# Substitutions in a minibinder against oxysterol-binding protein-related protein 9-like

Target, from Endopterygota: MPAPRHRHGDLERRISEADAYLQIMIDLVSKMSTRVSELADPHEKSKGQVILDHSNAMLDNIKHSIVLLQIAKVLNAVYFIAYNTTVLTV

Starting 66-residue binder: MKQTMKEEVDNAKKRAEKIKKKSPRPPPPPGGGIDGFVDEIEENIDKQVDQLLKTQLKFVEIVGPD

The site is mostly helical. Target Y21, I24, M25, L28, M32, M58 and L69 offer hydrophobic surface to the binder's two helices, alongside charged R14, K31 and R35. Every structure and outcome here is computed, and none comes from measurement.

Substitutions are made in the binder, always on the best design so far, and the residues they touch belong to the target.

## Trial 1

I19 touches target E17, A20 and Y21, I41 touches S65, L68 and L69, and Q48 hydrogen-bonds to N61. Do I19->T, I41->L and Q48->L cost us any binding?

Prediction: Yes, binding is expected to fall. The variant cannot be placed reliably on the target, so contacts cannot show which substitution is responsible.

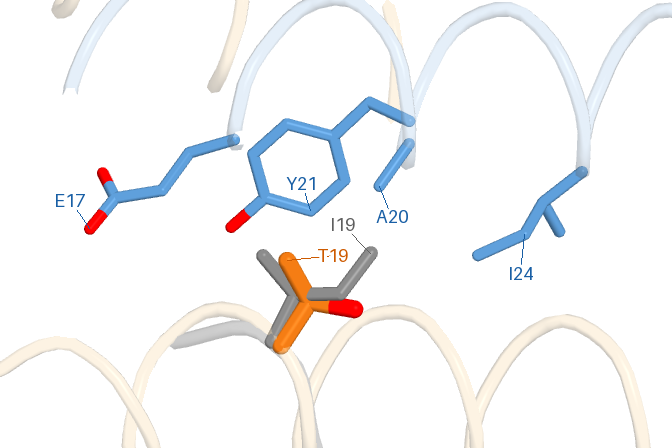
I19->T beside target E17, A20 and Y21, with the old side chain gray, the new orange and the target blue. Throughout, dashed lines are the polar contacts of just the one model drawn; the description keeps to bonds found in a majority of the models.

## Trial 2

D39 and E42 form salt bridges with target R14, while V49 rests on Y21 and M25. How do D39->S, E42->V and V49->E change affinity?

Prediction: They probably leave it about the same, and are not kept. Both bridges disappear, but E49 forms its own with R14, which may compensate.

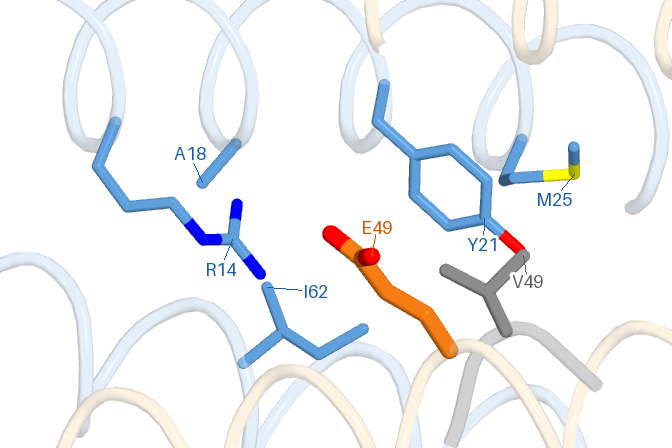
V49->E with target R14, Y21 and M25.

## Trial 3

V9 grazes target L28, R15 lies against I24, and L52 sits among M25, V29, M58 and L59. What would you expect V9->L, R15->G and L52->Y to do to binding?

Prediction: Probably weaken it. No dependable pose emerges. Tyrosine may be too bulky for the leucine's pocket, and glycine may loosen helix 1, but neither is tested alone.

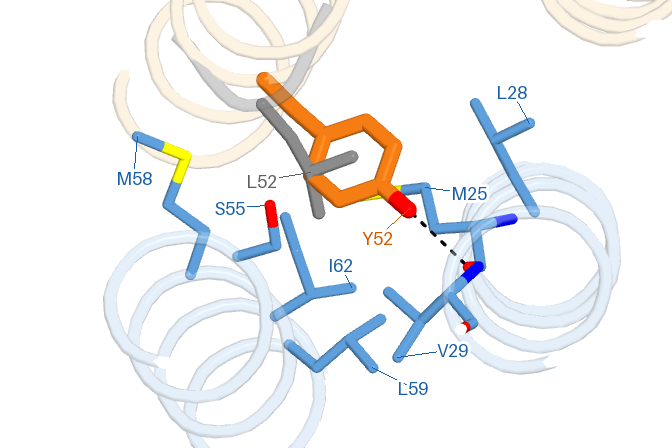
L52->Y among target M25, V29, M58 and L59.

## Trial 4

E8 pairs with target K31, A16 touches Y21, and L53 touches M25. Do E8->K, A16->P and L53->R cost us anything?

Prediction: Yes, modelled binding drops. The binder's placement is uncertain. Charge repulsion, a proline within helix 1 and a charge on hydrophobic surface are all plausible causes.

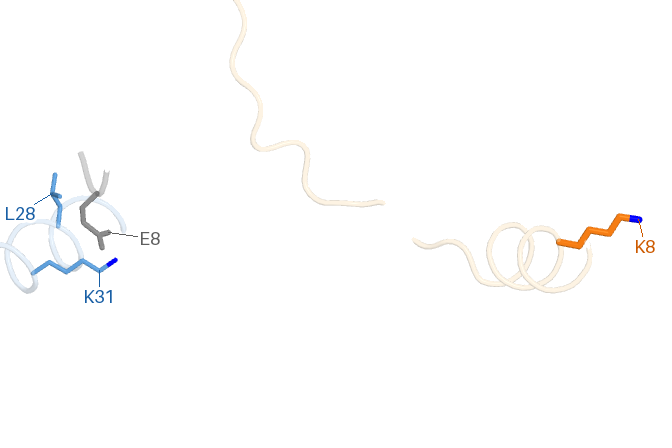
E8->K near target L28 and K31, with the variant overlaid on the earlier pose.

## Trial 5

In helix 2, Q48 hydrogen-bonds to target N61 and touches I62, while Q56 hydrogen-bonds to S55 and touches L28 and M32. How do Q48->N and Q56->S change affinity?

Prediction: They probably raise it, and both are carried forward. N48 keeps the same partners, while S56 touches L28 but loses the hydrogen bond. These contacts do not explain the gain.

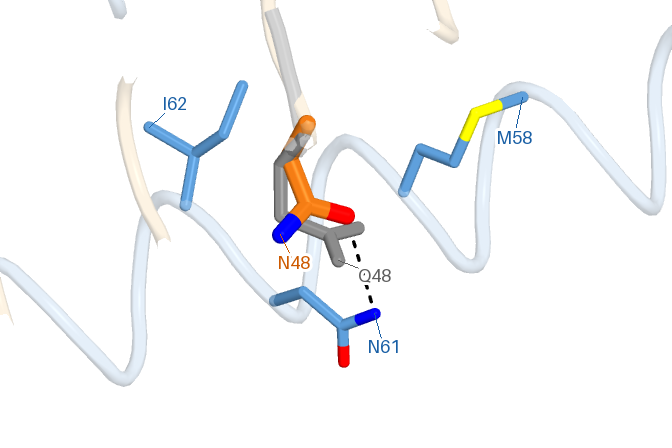
Q48->N with target M58, N61 and I62.

## Trial 6

A16 touches target Y21, and F59 spreads across M32, R35, V36, G48 and I51. What, if anything, should A16->V and F59->L do to binding?

Prediction: Probably strengthen it, so both join the best design so far. V16 reaches I24 as well as Y21, L59 retains M32 and V36, and binder Q3 and M5 now meet target R35. Valine may fill spare room while leucine frees R35, though their effects cannot be separated.

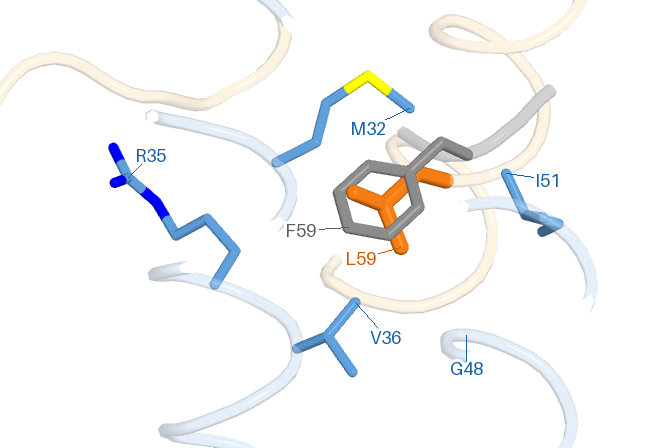
F59->L with target M32, R35, V36 and I51.

## Trial 7

In helix 1, E8 and R15 form salt bridges with target K31 and D27, respectively. Is there a cost to E8->K and R15->L?

Prediction: Yes, computed binding weakens, and the pair is dropped. K8 still touches K31 and L15 touches I24, but both bridges are gone. Lost charge pairing is the likely reason.

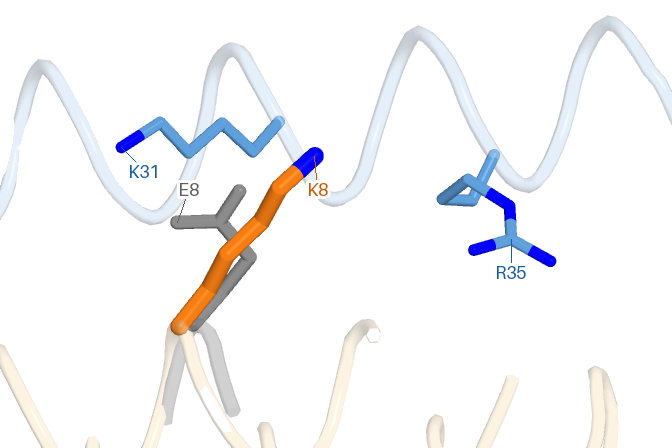
E8->K near target K31 and R35.

## Trial 8

Loop residue S23 hydrogen-bonds to target E17, and D46 in helix 2 brushes Y21. How do S23->W and D46->Q change affinity?

Prediction: Probably very little, and neither is kept. W23 lies against R13 and E17, and Q46 hydrogen-bonds to Y21. These gains may only offset losses such as the serine's hydrogen bond.

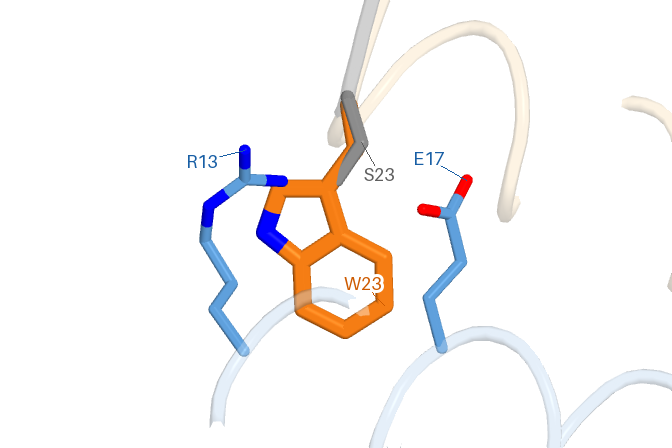
S23->W beside target R13 and E17.

## Trial 9

K2 pairs with target E38 but lies near positive R35, and E42 pairs with R14 but lies near negative E17. What would you expect from K2->Q and E42->S?

Prediction: Probably no real change in binding, so the best design so far stands. Q2 has no lasting contact, and S42 hydrogen-bonds to R14. Relief from repulsion may balance the lost salt bridges.

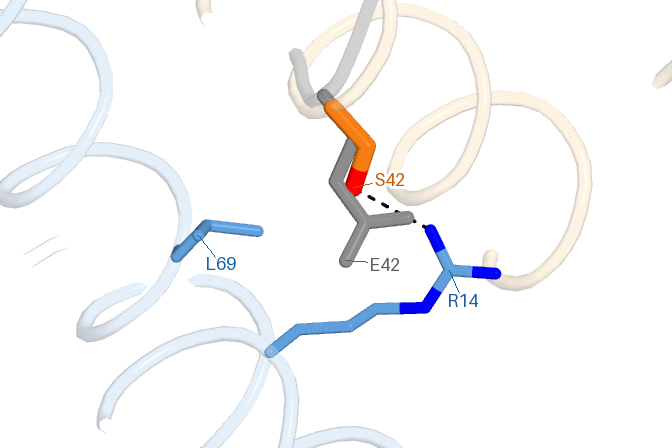
E42->S with target R14 and L69.

## Trial 10

In helix 2, T55 touches target I51 and M58, and K58 rests on I51. Do T55->L and K58->E cost us any binding?

Prediction: No, binding is expected to hold, though neither is adopted. L55 trades target M58 for H54 and S55, while E58 only skims I51. The exchange appears roughly even.

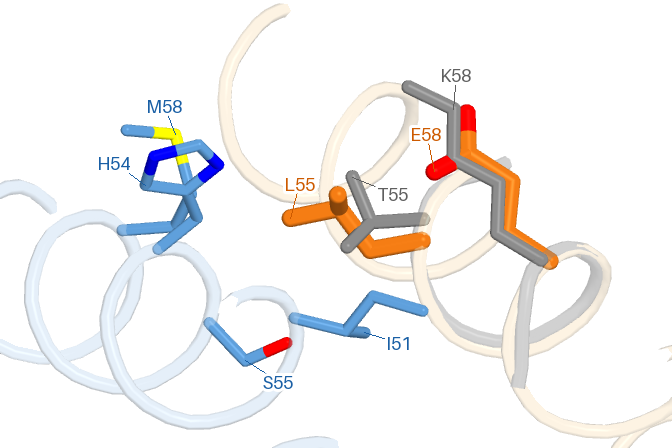
T55->L and K58->E with target I51, H54, S55 and M58.

## Trial 11

K2 meets target R35 and E38, I41 touches S65, L68 and L69, and binder I62 touches L39, E44, K47 and I51. How do K2->R, I41->T and I62->V change affinity?

Prediction: They probably raise it, and all three are carried forward. R2 keeps the lysine's partners, T41 retains S65 and L69, and V62 retains E44 and K47. Binder E42 also reaches target L69. Smaller side chains may seat helix 2 better, but the contacts single out no cause.

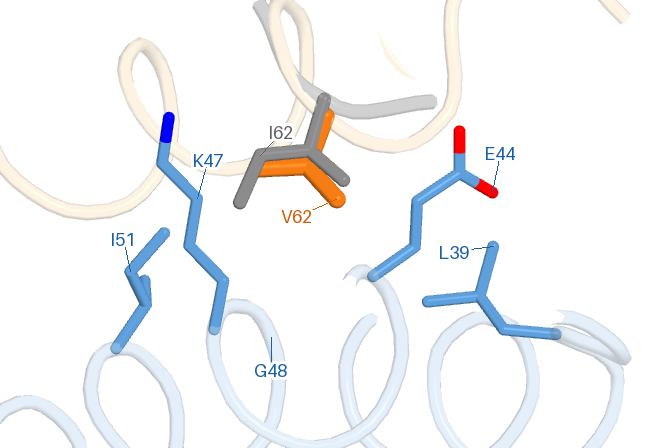
I62->V with target L39, E44, K47 and I51.

## Trial 12

E42 forms a salt bridge with target R14, and L52 contacts M25, V29, S55, M58 and L59. What should E42->T and L52->I do to binding?

Prediction: Probably almost nothing, and they are set aside. T42 hydrogen-bonds to R14, and I52 keeps M25, M58 and L59, apparently enough of the pocket.

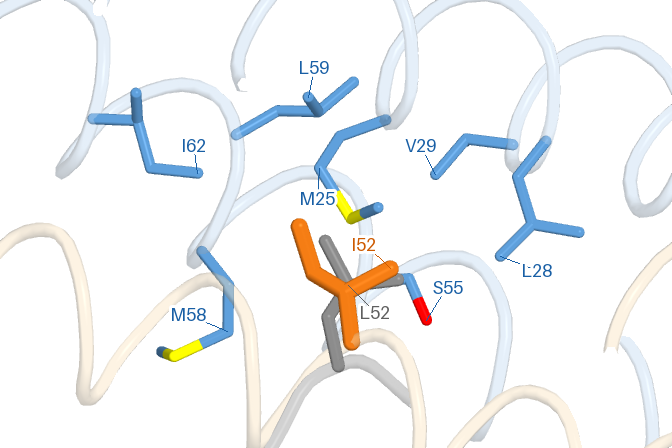
L52->I among target M25, V29, M58 and L59.

## Trial 13

Midway along helix 2, N44 grazes target S65 and I45 rests against it. Do N44->E and I45->P cost us anything?

Prediction: Yes, modelled binding falls, and neither is kept. Binder E44 remains marginal, while P45 touches target A18, Y21, S65 and L69. Despite that wider reach, binder I34 and F37 lose target N76 and L68, respectively. Proline lacks a backbone hydrogen-bond donor and may distort the helix.

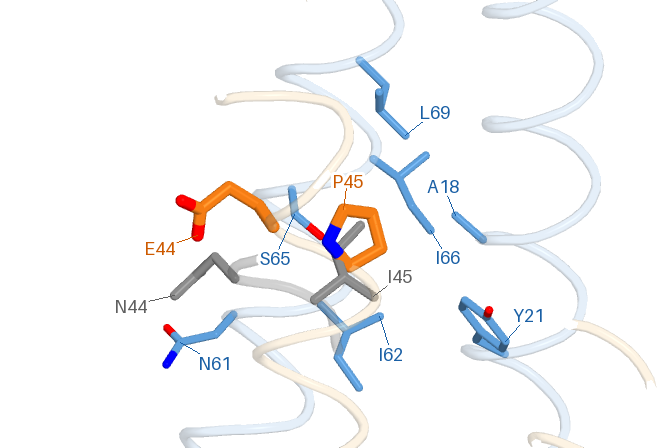
I45->P and N44->E with target A18, Y21, S65 and L69.

## Trial 14

L52 occupies the pocket around target M25, V29 and L59, and T55 touches M58. How do L52->I and T55->L change affinity?

Prediction: They probably leave it much as it is, and are not retained. I52 gives up target V29 and S55, while L55 meets I51, H54 and S55. Packing seems to shift without improving.

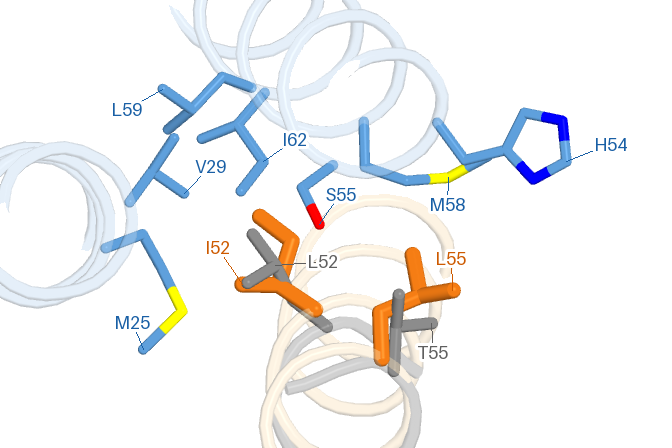
L52->I and T55->L with target M25, H54, S55 and M58.

## Trial 15

M5 in helix 1 lies against target K31, M32 and R35, and T55 touches M58. What would you expect M5->F and T55->L to do to binding?

Prediction: Probably little, leaving the best design so far in place. F5 keeps the methionine's partners, and L55 again moves to I51, H54 and S55. Either hydrophobic side chain seems adequate at position 5.

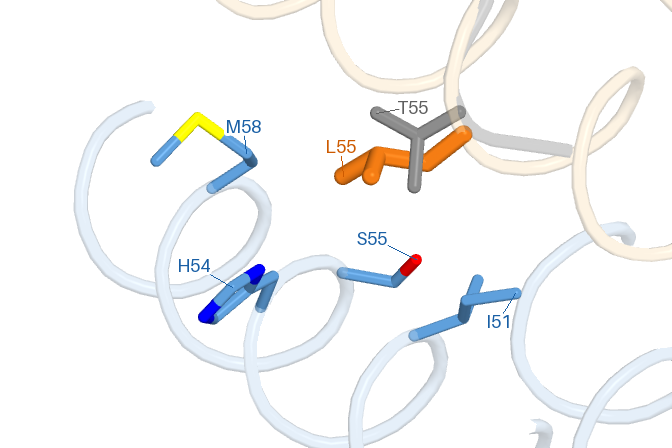
T55->L with target I51, H54, S55 and M58.

## Trial 16

D35 forms a salt bridge with target R5 and a hydrogen bond with H6, while K58 touches I51. Is there a cost to D35->L and K58->R?

Prediction: No, computed binding holds, but neither is kept. L35 finds no stable partner, and R58 stays on I51. The aspartate's contacts with this target loop may contribute little.

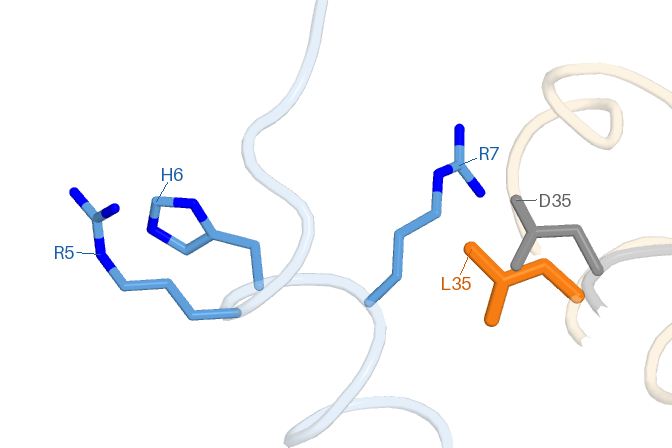
D35->L near target R5, H6 and R7.

## What the predictions favor

The best design overall comes from trial 11 and is predicted to bind far better than the start. It carries K2->R, A16->V, I41->T, Q48->N, Q56->S, F59->L and I62->V.

Final sequence: MRQTMKEEVDNAKKRVEKIKKKSPRPPPPPGGGIDGFVDETEENIDKNVDQLLKTSLKLVEVVGPD

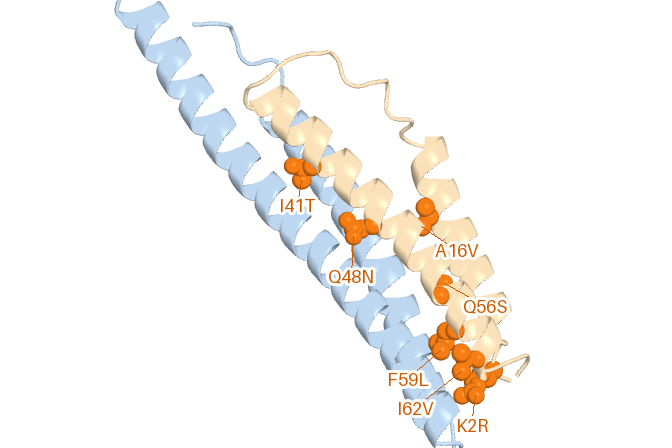
The final complex, with the target pale blue, the binder pale orange and the substituted side chains as orange spheres.

The predictions favor a core of moderately sized hydrophobic side chains: binder V16 against target Y21 and I24, leucine or isoleucine at 52 against M25, M58 and L59, and binder L59 against M32 and V36. They also favor compact T41, N48, S56 and V62 along helix 2, although each arrives with other substitutions.

Around that core, they favor keeping binder E8 and R15 opposite target K31 and D27. The acids at binder positions 35, 39 and 42 appear more replaceable, though every such variant leaves target R14 a polar partner. Larger side chains at 5, 23 and 55 bring no predicted gain.

The changes to avoid, each seen only in combination, are proline or glycine within the helices, charge reversal at 8, leucine at 15 or 48, a bulky aromatic at 52 and arginine at 53.